# Fitting an antibody to a KTSC domain

A lone tryptophan sits on a strand of our target, a KTSC domain-containing protein. It shares the binding site with phenylalanines, acidic side chains and a short helix. The binder is an antibody Fv, made of heavy and light variable domains.

Target sequence: MPHVQSEAVAQIEYDAPSRTLFVRFTSGEWYSYFDVPPRVREAFEAAESKGRFFQEHIRDRYAYQGPLEVSA

Starting antibody: VH: EVQLVESGAEVKKPGSSVKVSCKASGGTFSDFVISWVRQAPGQGLEWMGRIIVRFRVKRYAQKFQGRVTITADESTSTAYMELSSLRSEDTAVYYCARSPLGRRSSGMDYWGQGTTVTVSS VL: QSALTQPASVSGSLGQSVTISCTGTSSDDRILEYVSWYQQHPGKAPNLMIYDTNRAPGVSNRFSGSKSGNTASLTISGLQAEDEADYYCSSFIGGGILVFGGGTKLTVL

The predicted pose of the binder on its target:
Amino acid sequence: MPHVQSEAVAQIEYDAPSRTLFVRFTSGEWYSYFDVPPRVREAFEAAESKGRFFQEHIRDRYAYQGPLEVSA
Amino acid sequence: EVQLVESGAEVKKPGSSVKVSCKASGGTFSDFVISWVRQAPGQGLEWMGRIIVRFRVKRYAQKFQGRVTITADESTSTAYMELSSLRSEDTAVYYCARSPLGRRSSGMDYWGQGTTVTVSS
Amino acid sequence: QSALTQPASVSGSLGQSVTISCTGTSSDDRILEYVSWYQQHPGKAPNLMIYDTNRAPGVSNRFSGSKSGNTASLTISGLQAEDEADYYCSSFIGGGILVFGGGTKLTVL
């Protein structure tokens, strides 16, 4: 079972020094993913289908926290 | 220009808690990563933890896990660090420091003036 | 024990150059990826000098950062009396956790 309701990706943010990836799904929910290498983030940004990339390379690969309580 | 102003010095008894505030001005507070760093007398810098304000994602150094709580109040642009079960070894100057959130490294480019916390009987 | 090792002290004469090392104690490729250097004078908050290999805004070009293998270095050229201070490196060690090195006291002779 996926940990998110929808894996369609709306937005990606990244804190490079800590290798922390933030993903907003089209549901509106944000999740953080830890220890994501810069090359993986770059590939994610460039992917034609971000939802498919998330499923194949992010979802089950990295420790995560979410849904996050995010600033308006 | 970003400025961080910390709360005043504290004298605490062993077993109690302390909560230090860090009020930010300048910049956009939600884009800050706020770290807390302490320094015992004559000792080096010790990172305690941080909060990524926008996402409220917190990380704590293992040494402080279970005793430290870091929070942020965006309505007042203020971060807080609370340390519980104080011991004499917690006597130190406590700094808050800001890094910008983002793709590029920038280190902790703005620091508070430090808050002296003394733990004694 | 920090994951970053610095010498306890270094010294140099006015006008000379000195290098302060910061060595990772782990083979993890995250250590030293984004190293920062801080200067601290007695009684003052630390001041960011170098982030990664870049000088922080307003920092003299006498300060430079570099890294090679498992060691980051801060080099201070044209030593001046005011460079006498404590210097700390920092790096992330994974999981969003940052550490400082133990610090290096620079004495200007």

Every structure here comes from a model, and every effect on binding is predicted rather than measured. Numbering runs sequentially along each chain instead of following an antibody scheme. Each variant is built from and compared with the working design, the best so far.

## Heavy CDR-H2 and the light-chain loops

Problem: What does V to T at heavy position 57, in CDR-H2, do to the starting antibody?

Solution: The variant ranks worse. Valine nestles against target F22, F34 and L68, whereas threonine only grazes the surface, and heavy R50 loses its hydrogen bond to target S18. The two side chains are similar in shape, so the likely cost is putting a hydroxyl among hydrophobic neighbors.

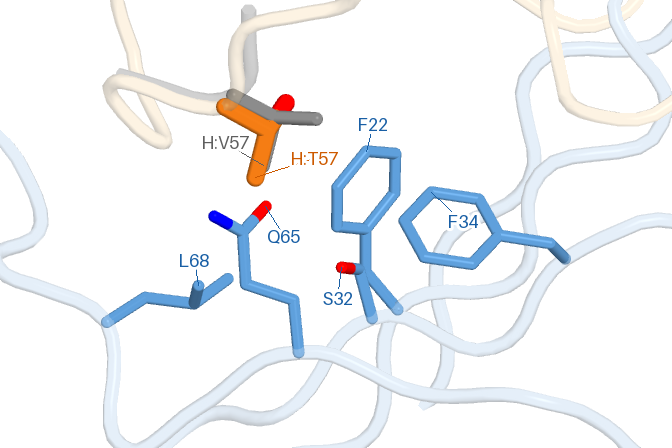
V to T at heavy position 57, with the old side chain gray, the new one orange, and target F22, S32, F34, Q65 and L68 blue. Dashes in these pictures mark polar contacts in a single prediction; only those that persist from model to model count as bonds in the text.

Problem: How does E to D at light position 33, in CDR-L1, fare?

Solution: It ranks about the same and is not kept. Aspartate is one carbon shorter than glutamate but still forms the salt bridge to target R19, and also rests against that residue.

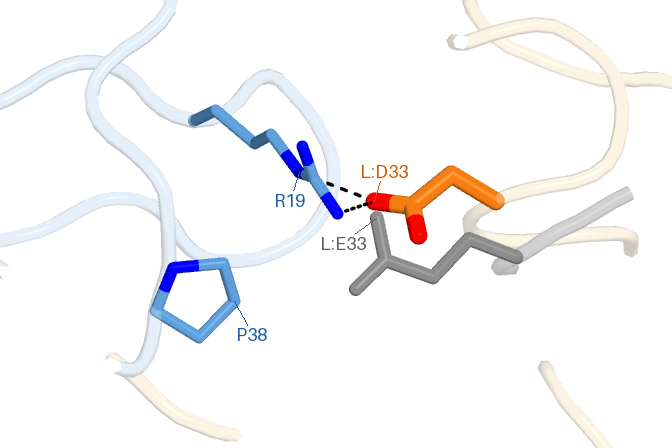
E to D at light position 33, with target R19 and P38.

Problem: What comes of combining P to E at heavy position 100, F to Y at light position 92 and G to N at light position 96?

Solution: Predicted affinity falls. Heavy E100 skims target D15 as proline did, and light Y92 keeps phenylalanine's contacts with target P17 and S18. Light N96 adds a hydrogen bond to target T20, while heavy R50 loses its bond to S18. The contacts single out no culprit.

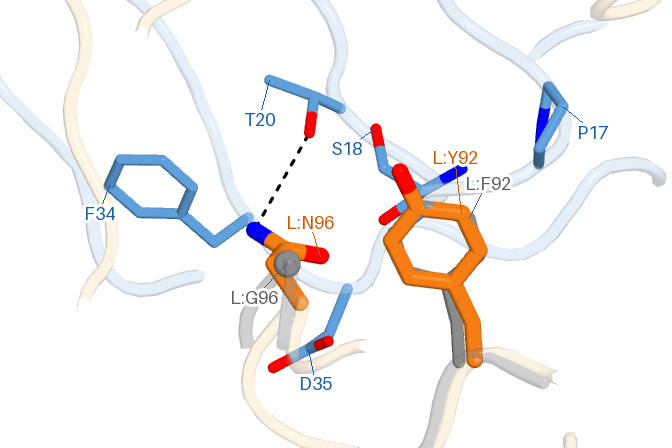
G to N at light position 96 and F to Y at light position 92, with target P17, S18, T20, F34 and D35.

Problem: What if heavy CDR-H2 takes V to H at position 53, R to F at position 54 and R to V at position 59?

Solution: This scores below the working design. Heavy position 53 stays marginal, and F54 meets target V70 while keeping a backbone bond to S71. The short heavy V59 gives up most of arginine's contact with target F34, and heavy E74 loses its bond to S71. Either loss could contribute.

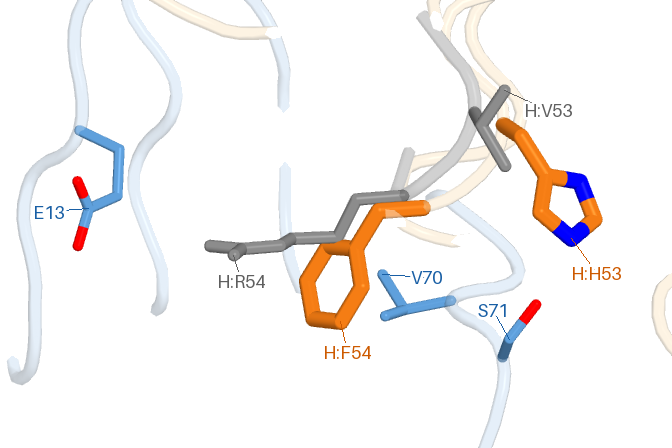
R to F at heavy position 54 and V to H at heavy position 53, with target E13, V70 and S71.

Problem: Where do R to N at heavy position 54, F to L at light position 92 and G to S at light position 96 leave the design?

Solution: It ranks far worse. Beforehand, heavy R54 makes backbone hydrogen bonds with target S71, light F92 covers P17 and S18, and light G96 brushes S18 and D35. Afterward, the antibody cannot be placed reliably, so there are no new contacts to interpret.

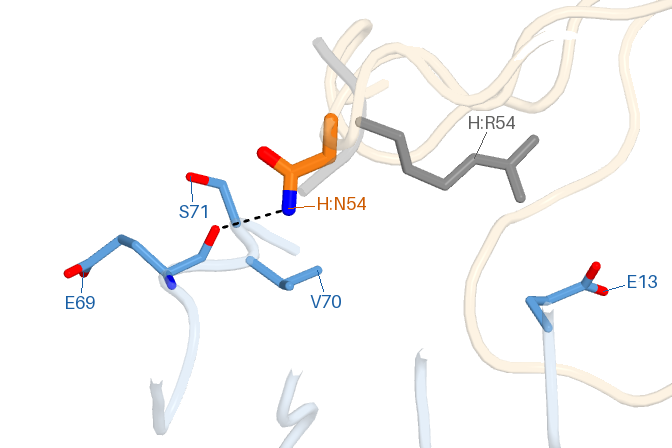
R to N at heavy position 54, with target E13, E69, V70 and S71.

## Around the target's short helix

Problem: What follows from L to G at heavy position 101, G to K at heavy position 102 and Y to I at light position 34?

Solution: The variant is predicted to bind worse. In CDR-H3, heavy L101 lies against target D15 and G102 bonds backbone to backbone with A16; their replacements make only faint contact. Light I34 also retreats from the helix. Glycine allows backbone shapes that lysine resists, which may explain the missing bond.

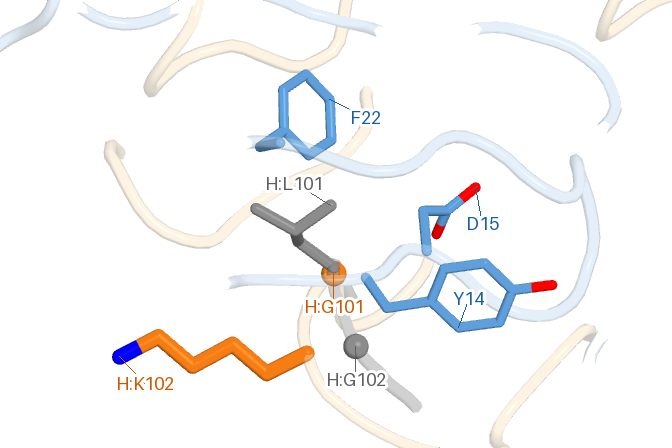
G to K at heavy position 102 and L to G at heavy position 101, with target Y14, D15 and F22.

Problem: What does Y to I at light position 34 do alone?

Solution: The ranking hardly moves, and tyrosine stays. Its ring leans on target A16 and P17, while isoleucine just reaches P17. That packing seems dispensable here, which points toward the heavy-chain swaps as the previous variant's trouble.

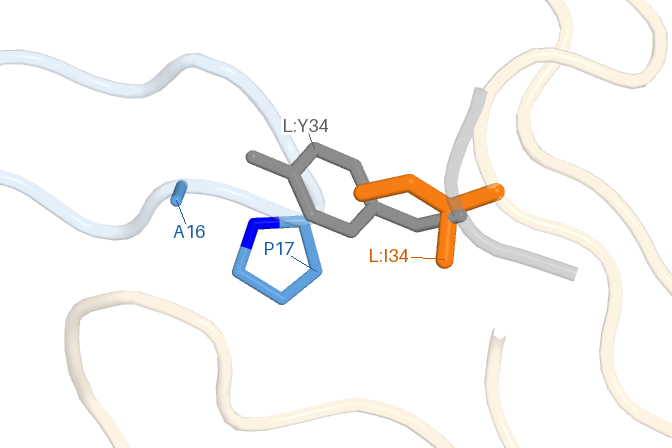
Y to I at light position 34, with target A16 and P17.

Problem: How does the light chain take D to V at position 29, E to D at position 33 and G to N at position 96?

Solution: The combination ranks lower. Light N96 settles against target S18, but light V29 and D33 both lose touch with R19, and heavy R50 and R54 each lose a hydrogen bond. Light D33 keeps its salt bridge when introduced alone, so the accompanying swaps probably disturb it.

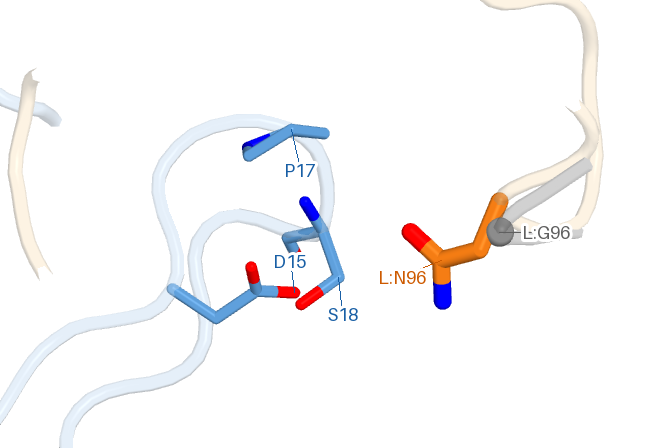
G to N at light position 96, with the old binder overlaid on the new pose near target D15, P17 and S18.

## The heavy loops and the acidic strand

Problem: With the starting antibody still the working design, what does F to H at heavy position 55 do?

Solution: Predicted affinity rises, and this becomes the working design. Phenylalanine touches target E13, F22, W30, L68 and V70. Histidine stays against the aromatic rings and adds a hydrogen bond to E13. The pose shifts, and heavy R54 trades its bonds with target S71 for a salt bridge to E13. A smaller ring may suit this boundary between aromatic and charged surface.

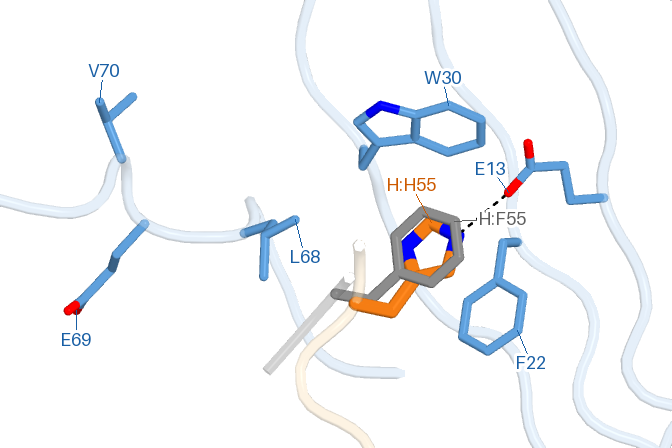
F to H at heavy position 55, with target E13, F22, W30, L68, E69 and V70.

Problem: What about S to R at heavy position 99, in CDR-H3?

Solution: It scores above the working design and is carried forward alongside heavy H55. Serine makes no lasting contact, but arginine reaches target D15 for a salt bridge and lies against P17. In the shifted pose, heavy R50 gives up its own bridge to D15, the heavy G102 backbone bonds to that aspartate, and heavy V57 and R59 meet target F34. Length and positive charge probably both help.

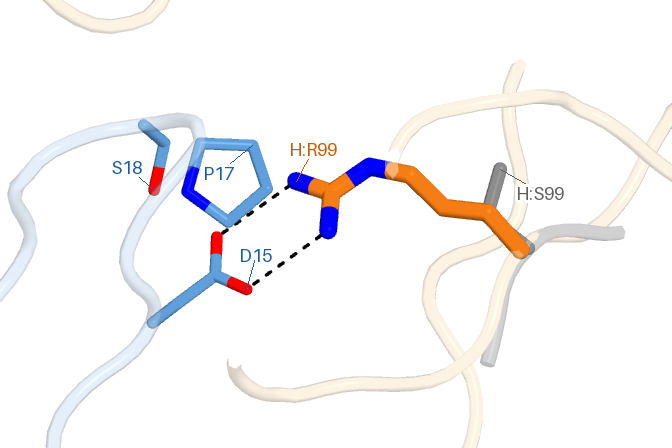
S to R at heavy position 99, with the old binder overlaid on the new pose near target D15, P17 and S18.

Problem: What happens with H to F at heavy position 55, R to S at heavy position 99 and L to G at light position 32?

Solution: The variant ranks lower. Restoring the original heavy residues removes histidine's hydrogen bond to target E13 and arginine's salt bridge to D15. Light position 32 has no stable contact either way, so the reversals are the likelier cause.

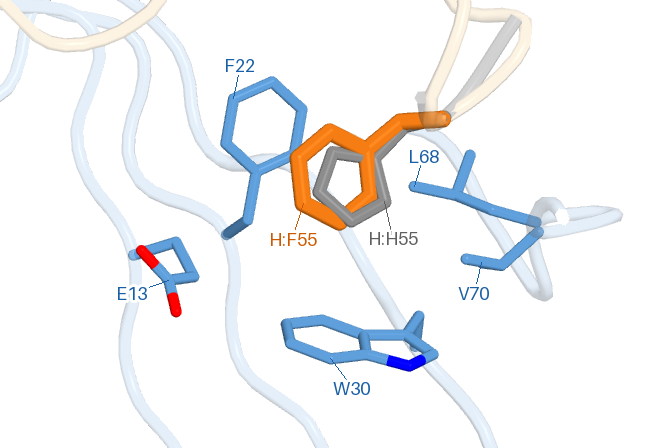
H to F at heavy position 55, with target E13, F22, W30, L68 and V70.

Problem: How does R to I at heavy position 99 compare?

Solution: It is predicted to bind worse. Isoleucine, like serine, fails to engage target D15 or P17. The pose shifts and heavy R50 resumes its bridge to D15, while heavy V57 and R59 leave target F34. Hydrophobic bulk apparently cannot replace a long, charged side chain here.

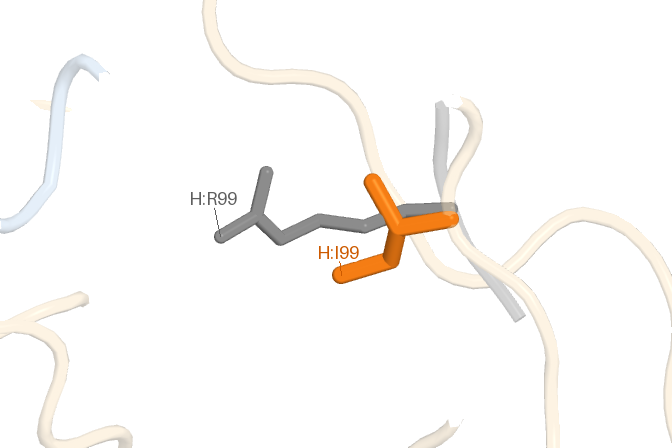
R to I at heavy position 99, with the old binder overlaid on the new pose and no target residue near enough to draw.

## Around target R19, F34 and D35

Problem: What does E to D at light position 33 do now that heavy H55 and R99 are in place?

Solution: This time predicted affinity falls. Both acids form the salt bridge to target R19, so the contacts do not explain the difference. A swap that is neutral in one design can carry a cost in another.

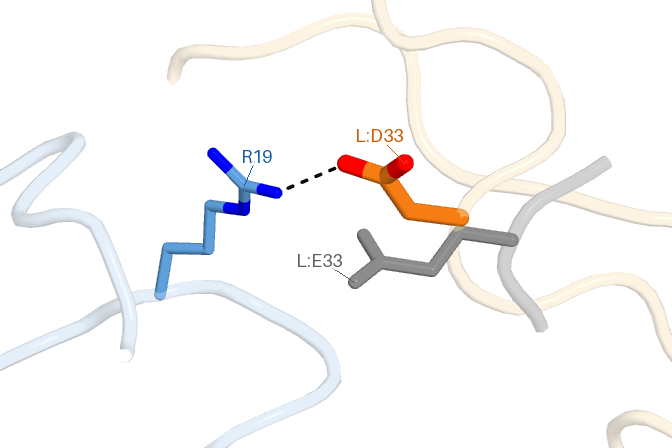
E to D at light position 33, with target R19.

Problem: What is the effect of R to L at heavy position 59?

Solution: The variant scores below the working design. Arginine lies against target F34, whereas leucine finds no lasting partner, and nearby heavy V57 loses F34 too. Arginine's long chain and flat tip suit aromatic rings, and both leucine and the earlier valine may simply be too short.

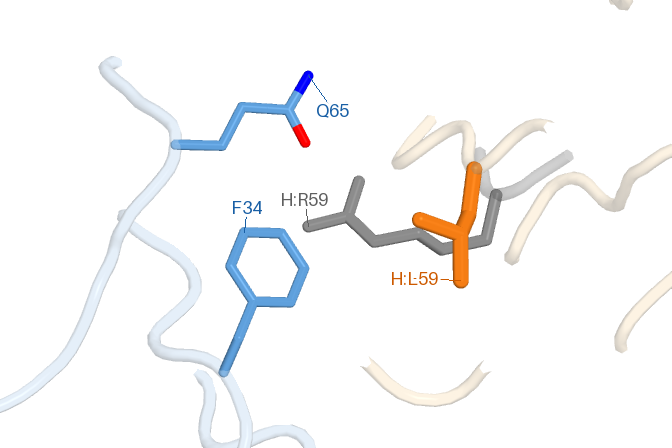
R to L at heavy position 59, with target F34 and Q65.

Problem: How does G to R at light position 95, in CDR-L3, turn out?

Solution: It ranks worse. The backbone hydrogen bond to target D35 survives, but arginine adds no salt bridge to it. Elsewhere, heavy V57 loses target F34 while heavy R103 gains a backbone bond to Y14. These mixed changes offer no clear explanation.

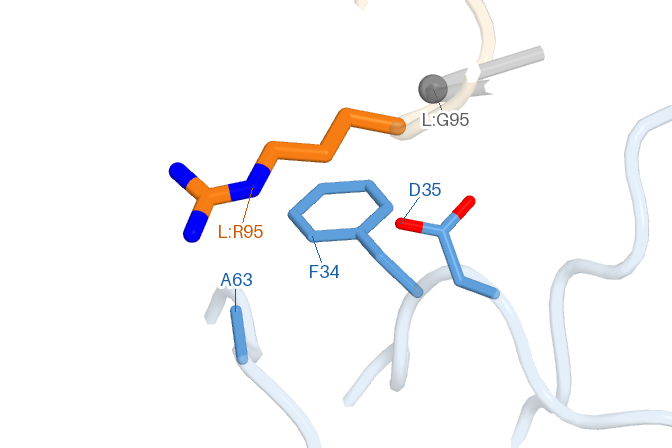
G to R at light position 95, with target F34, D35 and A63.

## The surface around target F22

Problem: What does I to F at heavy position 52, in CDR-H2, bring?

Solution: Predicted affinity holds about level, so isoleucine stays. The ring extends contact from target F22 to D15 and T20, but heavy L101 loses D15 and heavy R59 loses F34. The gains and losses may cancel.

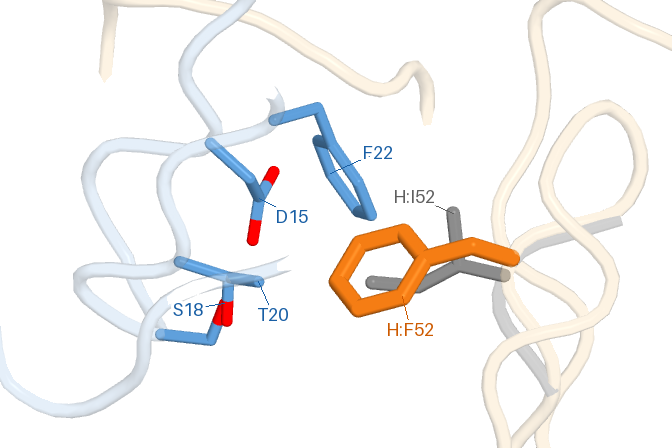
I to F at heavy position 52, with target D15, S18, T20 and F22.

Problem: What if the heavy chain takes H to L at position 55, K to T at position 58 and L to F at position 101?

Solution: The variant ranks higher, and all three swaps are kept. Heavy L55 lacks histidine's hydrogen bond but fits against target E13, F22 and W30. Heavy F101 spreads across target E13, Y14, D15 and F22, where leucine met only D15. The pose shifts, and heavy T58 makes a backbone hydrogen bond to target Q65 that lysine did not; heavy R59 bonds to Q65 as well. No single swap can be given the credit.

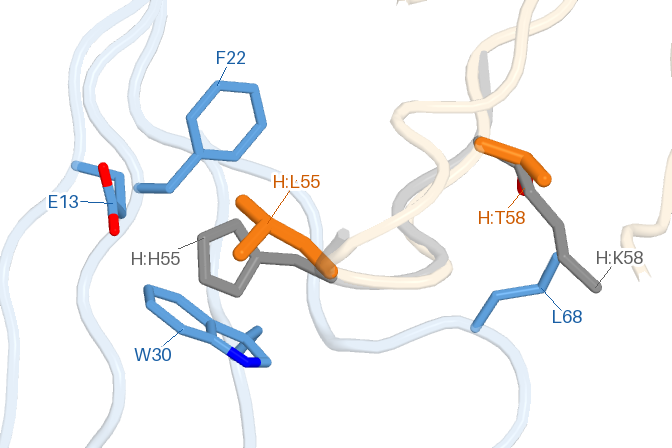
H to L at heavy position 55 and K to T at heavy position 58, with the old binder overlaid on the new pose near target E13, F22, W30 and L68.

## The whole interface

That variant is the best overall. It ranks far better than the starting antibody, and its interface is modelled with confidence. All its changes are in the heavy chain: F to L at position 55, K to T at position 58, S to R at position 99 and L to F at position 101.

Final antibody: VH: EVQLVESGAEVKKPGSSVKVSCKASGGTFSDFVISWVRQAPGQGLEWMGRIIVRLRVTRYAQKFQGRVTITADESTSTAYMELSSLRSEDTAVYYCARRPFGRRSSGMDYWGQGTTVTVSS VL: QSALTQPASVSGSLGQSVTISCTGTSSDDRILEYVSWYQQHPGKAPNLMIYDTNRAPGVSNRFSGSKSGNTASLTISGLQAEDEADYYCSSFIGGGILVFGGGTKLTVL

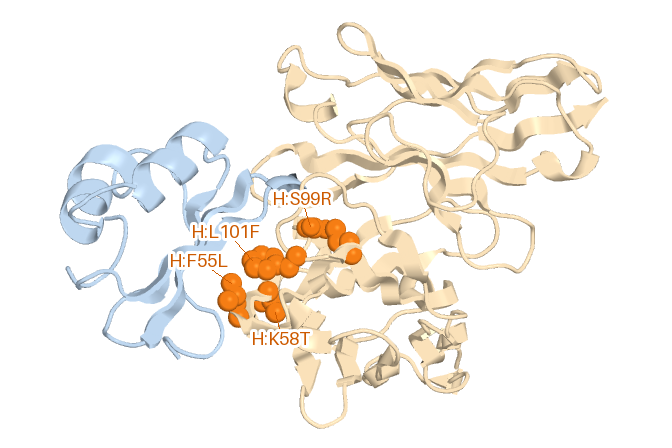
The final complex, with the target pale blue, the binder pale orange and side chains that differ from the start as orange spheres.

The predictions favor a binder that pairs the target's acids with positive charges and covers the aromatic surface beside them. The clearest case is arginine at heavy position 99, facing target D15, while heavy R54 pairs with E13. Hydrophobic heavy I52, L55, V57 and F101 gather around target F22, with L55 and V57 also reaching W30. At heavy position 55, something smaller than phenylalanine seems preferred: histidine helps alone, whereas leucine is supported only together with T58 and F101.

Around that core, the models favor a long arginine at heavy position 59 for target F34 and Q65, and glutamate at light position 33 for target R19. The best design also keeps light F92 against the helix, and glycines at heavy position 102 and light position 95 that bond through their backbones.

The predictions argue against a polar threonine at heavy position 57, shorter uncharged side chains at heavy positions 59 and 99, and arginine at light position 95. Extra contacts alone do not ensure a higher rank, so weigh each swap by what its neighbors lose as well as by what it gains.